# Designing a minibinder against CutA

The target is CutA, a bacterial divalent-cation tolerance protein. Its site is a mostly helical surface where hydrophobic side chains lie among charged ones.

Target sequence: MGNKAGYILVYTTVAKRSDAEKIAEFLDGKKLSACTQIVGPITSVCRWRGKLEKSKEWLCGIKTKIALYKNVEKVLKAIHPYELPEIVAIPIIKGSREYLEWMEGEI

Starting binder, 87 residues: GEEEERRRRLREALARIAAAVRRKARERGLDLNDPEALAALFREALDEAIARGPPVSPEDLRNYVMFAFADYLPDPERRAEFFRRAQ

A model of the two together, with the target as the first chain:
């Protein structure tokens, strides 16, 4: 069974912009992210412990490669302010050649 | 639960390491807002904590404390320099 090389976008969310910024900087320093984009404020509407909750958050979009996913997850679990953080990966199915080459060089 | 207990141990270890770093900075006249000085003291205090029996994995402790210590630095450039030096 072959391992596919590829790039991914990993999502995580935090309650404070400053935490999103620190996460982005930390992952850059570890060469685990080519680029982390911070989007916010966003409204998160989720059912939590039987109640519909609405909260303001900041979304981190972490561009990296599949081979680094486990490292990214481990680091996020260690530093993330939430006890149960959202950490999910979405495949980058296609990207421009030059951009993907740039990503590879940065991680 | 187990995750809550792990985070409590991390917070307690952070408090001890931060106290050690502040003490070392005072004794040596070092500025914790200087990323080179902060990284050197961080590594020294972390190594001492690991040697005494870390309450969690050394890797998790390193990442947690390094991330928290970024709060000593007021701007992204100094924080980035600290993260590079502290690796």
């Amino acid at each position: 069974m072959g391992n596919k090389a590829g790039y991914i976008l990993v999502y995580t969310t935090v309650a404070k912009r400053s935490d999103a910024e620190k996460i982005a900087e930390f992952l850059d320093g570890k060469k685990l992210s080519a680029c982390t984009q911070i989007v916010g404020p966003i409204t998160s509407v989720c059912r939590w412990r039987g109640k519909l909750e609405k909260s303001k958050e900041w979304l981190c979009g972490i561009k990296t490669k599949i081979a680094l996913y486990k490292n990214v997850e481990k680091v996020l679990k260690a530093i993330h302010p939430y006890e149960l953080p959202e950490i999910v990966a979405i495949p980058i199915i296609k990207g421009s050649r030059e951009y993907l080459e740039w990503m590879e060089g940065e991680i | 639960g187990e995750e809550e207990e792990r985070r409590r141990r991390l917070r307690e270890a952070l408090a001890r390491i931060a106290a050690a770093v502040r003490r070392k900075a005072r004794e040596r006249g070092l500025d914790l807002n200087d990323p080179e000085a902060l990284a050197a003291l961080f590594r020294e205090a972390l190594d001492e904590a690991i040697a005494r029996g870390p309450p969690v994995s050394p890797e998790d402790l390193r990442n947690y404390v390094m991330f928290a210590f970024a709060d000593y630095l007021p701007d992204p450039e100094r924080r980035a320099e600290f993260f590079r030096r502290a690796q």

All structures and outcomes here are computed rather than measured. Each trial makes replacements in the parent sequence, the best binder so far. Residues belong to the binder unless identified as the target's.

## Trial 1: Tyr64 to Lys, Asp71 to Asn, Arg85 to Leu

What do these replacements do to affinity for the target?

Prediction: They reduce it, and no reliable pose emerges. In the parent's helix 3, Asp71 forms a salt bridge with target Lys22, while Tyr64 grazes target Ala78 and Ile79. Arg85, in helix 4, has no steady contact. Neutral Asn cannot keep the charge pair, a plausible cause, though no replacement is tested alone.

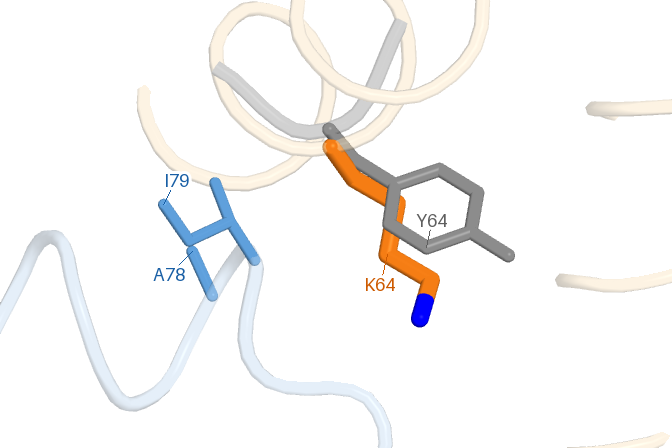
Tyr64 to Lys beside target Ala78 and Ile79, with the old side chain gray, the new one orange and target residues blue. In every panel, a dashed line is a polar contact in that particular model; the text counts only contacts that most of the models share.

## Trial 2: Arg7 to Trp, Asn63 to Leu, Arg79 to Leu

What's the likely effect of these three hydrophobic replacements?

Prediction: Likely a large loss in binding, with the binder's placement uncertain. Arg7, in helix 1, had hydrogen bonds to the backbone of target His80 and Tyr82. Asn63, in helix 3, had one to target Lys30, and Arg79, in helix 4, had a salt bridge with target Glu25. Leucine side chains can make neither interaction, which may explain the loss.

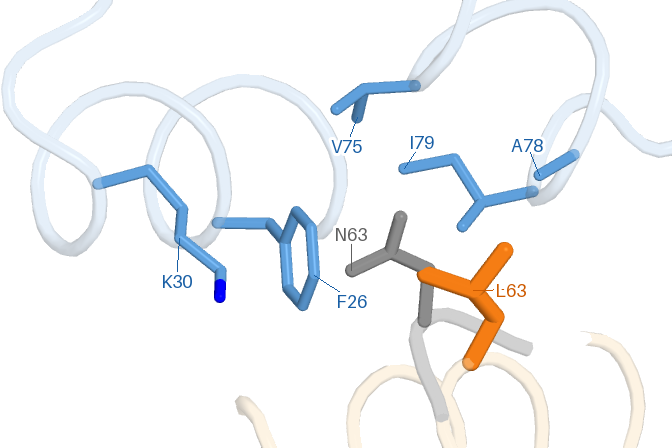
Asn63 to Leu, with target Phe26, Lys30 and Ile79.

## Trial 3: Met66 to Arg, Arg79 to Met, Phe83 to Thr

Is this variant predicted to bind the target more strongly?

Prediction: No, it appears to bind far more weakly, without a dependable pose. In the parent, Met66 of helix 3 and Phe83 of helix 4 both rest against target Phe26. Charged Arg and small Thr probably cover that ring poorly, while Met79 lacks the charge to pair with target Glu25.

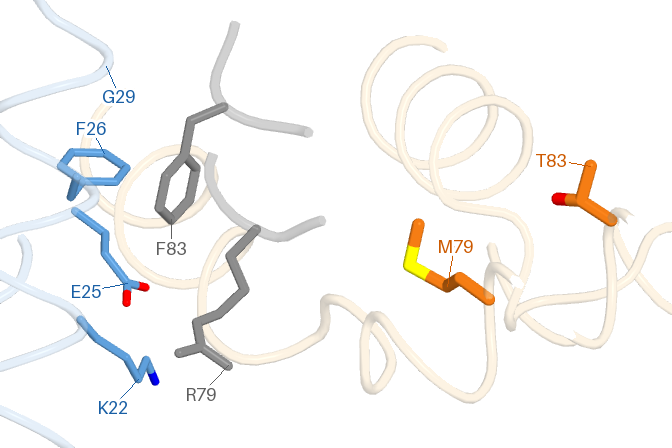
Phe83 to Thr and Arg79 to Met, overlaid on the parent's pose near target Glu25 and Phe26.

## Trial 4: Arg7 to Glu, Phe67 to Asp, Ala70 to Glu

Would these acidic replacements hurt how the binder sticks to the target?

Prediction: Yes, they are expected to hurt badly, leaving no convincing pose. The parent's Phe67, in helix 3, nestles among target Lys22, Ile23, Phe26 and Ile79, and nearby Ala70 brushes that lysine. Burying Asp there would strip water from a charge, a likely cost, although the two glutamates may also contribute.

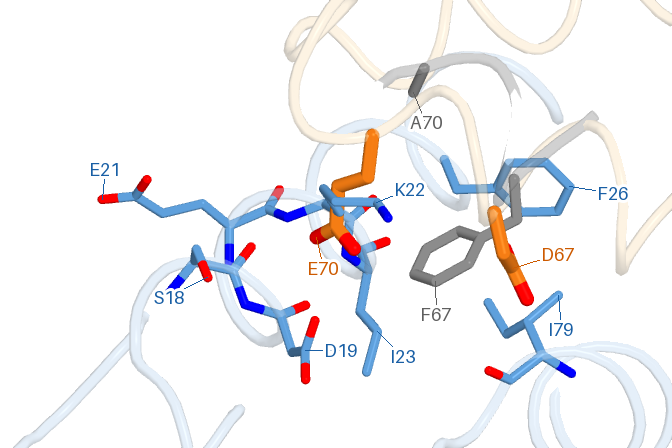
Phe67 to Asp and Ala70 to Glu, overlaid on the parent's pose near target Lys22, Ile23, Phe26 and Ile79.

## Trial 5: Glu59 to Leu, Tyr64 to Arg, Asp71 to Arg

What do these helix 3 replacements do to affinity?

Prediction: They reduce it sharply, and the binder cannot be placed reliably. In the parent, Glu59 pairs with target Lys74 and Asp71 with target Lys22. Removing both acids and adding two arginines plausibly turns attraction into repulsion.

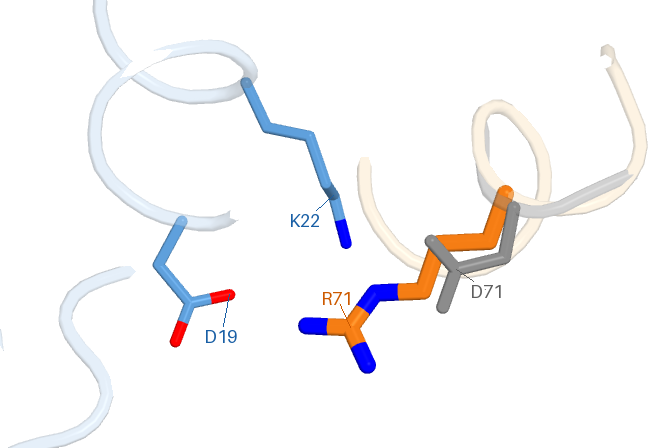
Asp71 to Arg, overlaid on the parent's pose near target Asp19 and Lys22.

## Trial 6: Asn63 to Tyr, Ala70 to Glu, Arg79 to Lys

What's the likely effect of this combination?

Prediction: Likely a large loss in binding, with no trustworthy pose. Tyr may be too bulky where Asn63 fits against target Phe26 and Lys30. Lys79 keeps its charge but has less reach than Arg toward target Glu25, and Glu70 adds bulk near target Lys22. Their effects cannot be separated.

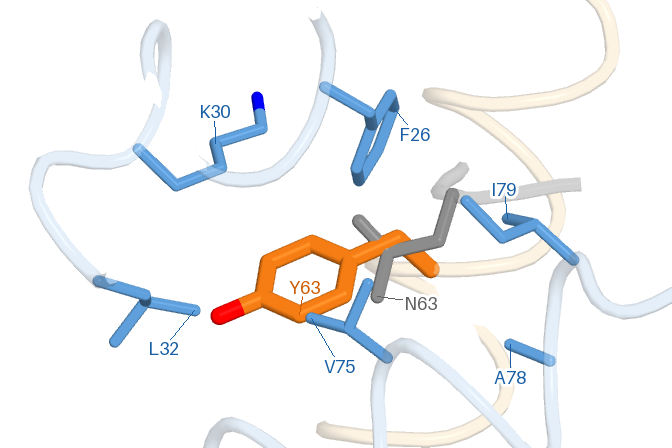
Asn63 to Tyr, with target Phe26, Lys30 and Leu32.

## Trial 7: Glu3 to Met, Glu4 to Asp, Arg7 to Pro

Is this helix 1 variant predicted to bind more strongly?

Prediction: No, it appears comparable, so the parent sequence stays. Pro7 gives up arginine's hydrogen bonds to the target backbone and its packing against target Glu83. Met3 only skims that glutamate, and Asp4 has no steady contact. Since even helix-disrupting proline is tolerated, these contacts seem to contribute little.

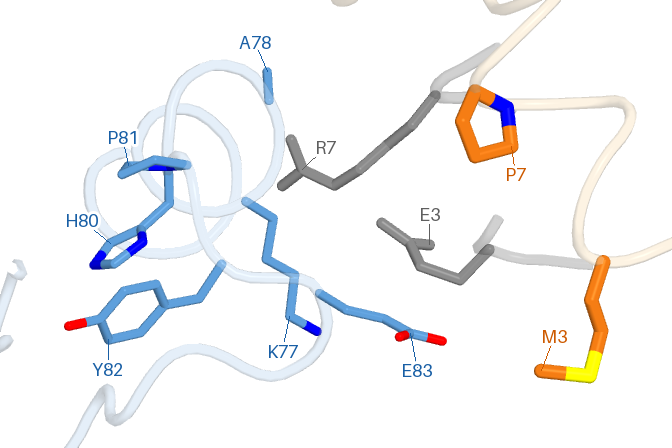
Arg7 to Pro and Glu3 to Met, with target His80, Tyr82 and Glu83.

## Trial 8: Glu4 to Asp, Met66 to Leu, Asp71 to Ala

Would these replacements hurt binding?

Prediction: Yes, they are expected to hurt greatly, and the pose becomes uncertain. Asp4 is tolerated in trial 7, which points toward the other two. Ala71 cannot form the salt bridge with target Lys22, and branched Leu may fit target Phe26 less well than flexible Met.

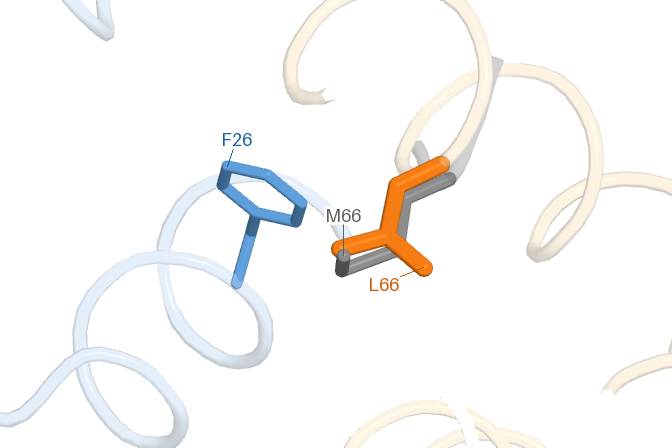
Met66 to Leu, with target Phe26.

## Trial 9: Asn63 to Met, Pro76 to Asn, Phe83 to Ala

What does this set do to affinity?

Prediction: It reduces it greatly, with no reliable pose. Ala83 removes a ring that lies against target Glu25 and Phe26, and Met63 removes the amide that bonds to target Lys30. Either probably matters more than replacing Pro76, in helix 4, which only grazes target Glu25.

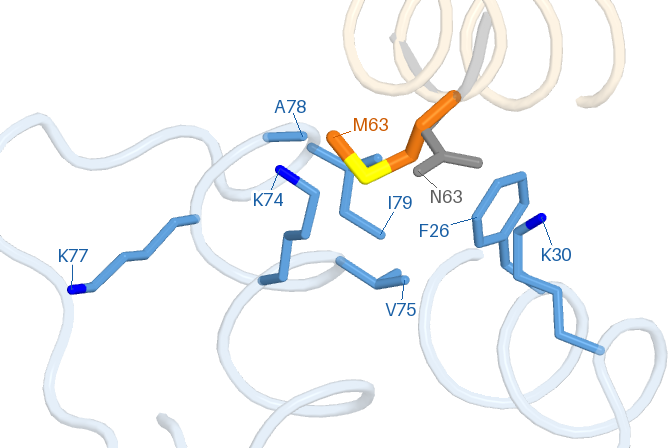
Asn63 to Met, overlaid on the parent's pose near target Phe26 and Lys30.

## Trial 10: Asp60 to Glu, Arg79 to Met, Phe83 to Tyr

What's the likely effect of these replacements?

Prediction: Likely a large loss in binding, without a clear pose. Met79 forfeits the salt bridge with target Glu25. The conservative changes could also cost something: Glu60 lengthens a helix 3 acid already paired with target Lys74, and Tyr83 adds a hydroxyl near target Phe26.

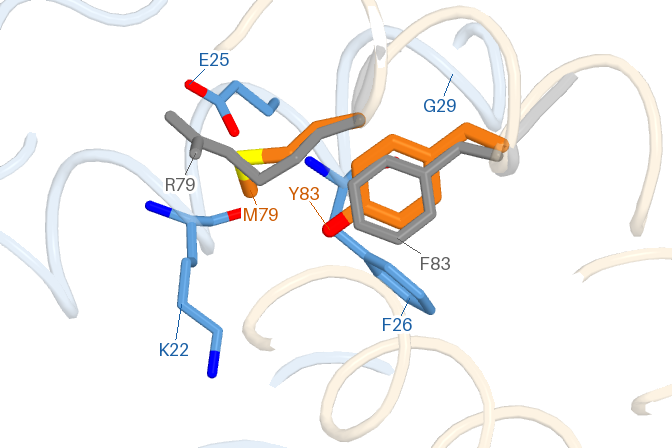
Phe83 to Tyr and Arg79 to Met, overlaid on the parent's pose near target Glu25 and Phe26.

## Trial 11: Phe42 to Val, Tyr64 to Lys, Ala80 to Gln

Is this variant predicted to bind more strongly?

Prediction: Yes, it appears to, and it becomes the parent sequence. Where Ala80, in helix 4, had no steady contact, Gln lies against target Glu25 and hydrogen-bonds to its backbone and to target Asp28. Lys64 touches the target only lightly, and Val42, in helix 2, has no steady contact. Elsewhere, Phe67 gains a backbone hydrogen bond to target Lys22, while Gln87 loses its bond to target Lys30. The new amide contacts could explain the gain, but Gln80 is not tested alone.

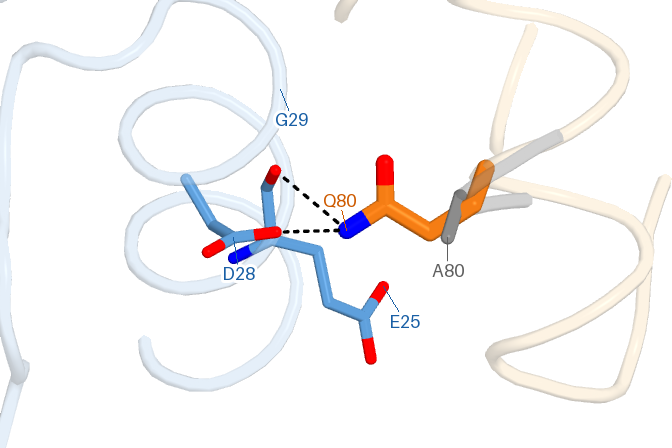
Ala80 to Gln, with target Glu25, Asp28 and Gly29.

## Trial 12: Arg11 to Glu, Lys64 to Tyr, Gln80 to Arg

Would these replacements hurt how the binder sticks?

Prediction: Yes, they are expected to hurt. Arg80 forms a salt bridge with target Asp28 but loses the hydrogen bond to the backbone of target Glu25. Tyr64 drops a faint contact with target His80, and position 11, in helix 1, stays off the interface. A charge pair may be worth less here than a well-placed amide, though the other replacements cloud the comparison.

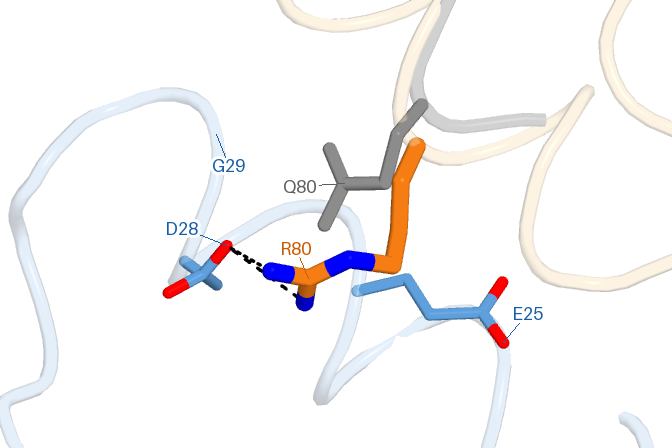
Gln80 to Arg, with target Glu25, Asp28 and Gly29.

## Trial 13: Lys64 to Leu, Met66 to Arg, Gln80 to Arg

What does this combination do to affinity?

Prediction: It reduces it sharply, leaving no dependable pose. As in trial 3, Arg66 puts a charge where Met meets target Phe26. Arg80 accompanies a smaller loss in trial 12, so suspicion falls on Arg66, without clearing Leu64.

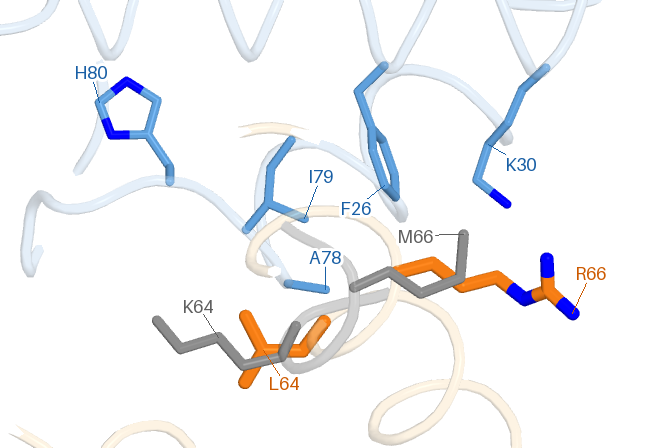
Met66 to Arg and Lys64 to Leu, overlaid on the parent's pose near target Phe26, Lys30 and Ile79.

## Trial 14: Phe83 to Trp

What's the likely effect of Phe83 to Trp?

Prediction: Likely a gain in binding, and Trp83 joins the parent sequence. As the only replacement, it earns the credit. Both rings lie against target Glu25 and Phe26, so the larger indole probably covers the same surface more fully.

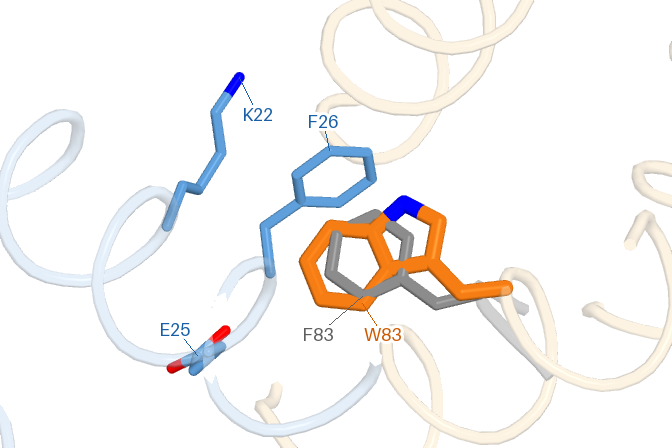
Phe83 to Trp, with target Lys22, Glu25 and Phe26.

## Trial 15: Phe67 to Tyr

Is the Phe67 to Tyr variant predicted to bind more strongly?

Prediction: No, it appears to bind more weakly. Tyr keeps the contacts with target Lys22, Ile23, Phe26 and Ile79, but Asn63 loses its packing against target Phe26, and Arg7 its bond to the backbone of target Glu83. The hydroxyl may suit this largely nonpolar pocket poorly and shift the fit.

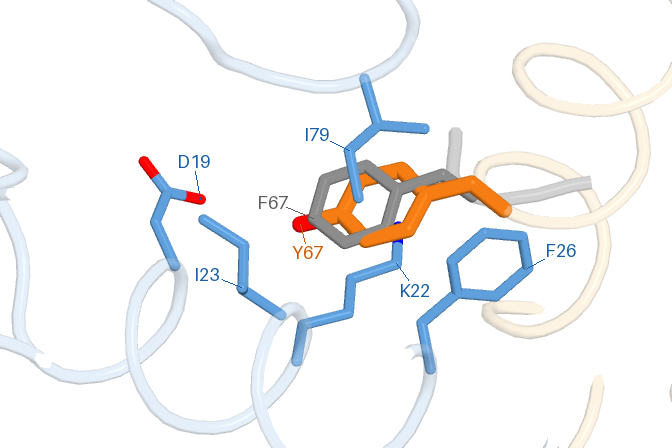
Phe67 to Tyr, with target Lys22, Ile23, Phe26 and Ile79.

## Trial 16: Leu14 to Ala, Ala20 to Asp, Arg43 to Lys

Would these replacements in helices 1 and 2 hurt binding?

Prediction: No, they should help, and all three are carried forward. None has a steady target contact before or after. An unfavorable approach between Glu4 and target Glu83 disappears, but the contacts otherwise leave the gain unexplained.

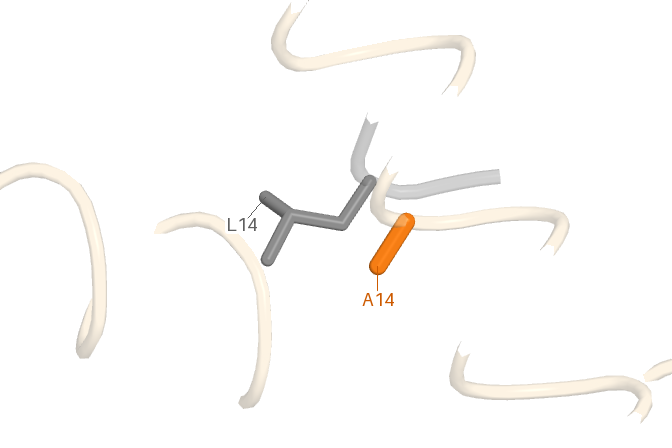
Leu14 to Ala, with no target residue near enough to draw.

## What this target wants from a binder

The best design overall comes from trial 16: GEEEERRRRLREAAARIAADVRRKARERGLDLNDPEALAALVKEALDEAIARGPPVSPEDLRNKVMFAFADYLPDPERRQEFWRRAQ

It carries Ala14, Asp20, Val42, Lys43, Lys64, Gln80 and Trp83. Its interface is modelled with confidence, and it is predicted to bind far better than the start.

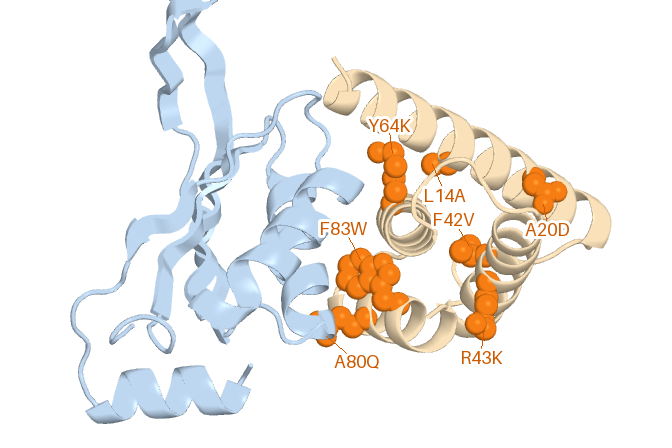
The final complex, with the target pale blue, the binder pale orange and side chains that differ from the start as orange spheres.

The predictions favor an interface carried by helices 3 and 4, with Met66, Phe67 and Trp83 gathered around target Phe26. The clearest preferences, from single replacements, are Phe over Tyr at 67 and Trp over Phe at 83.

Grouped replacements suggest keeping a polar rim: acids at 59 and 60 for target Lys74, Asp71 for target Lys22, Arg79 for target Glu25, Asn63 for target Lys30, and Gln80 for target Glu25 and Asp28. The start of helix 1 seems more forgiving.

The predictions argue against charge at 66 or 67, small side chains at 83, hydrophobic replacements at 63, and giving up Asp71 or Arg79.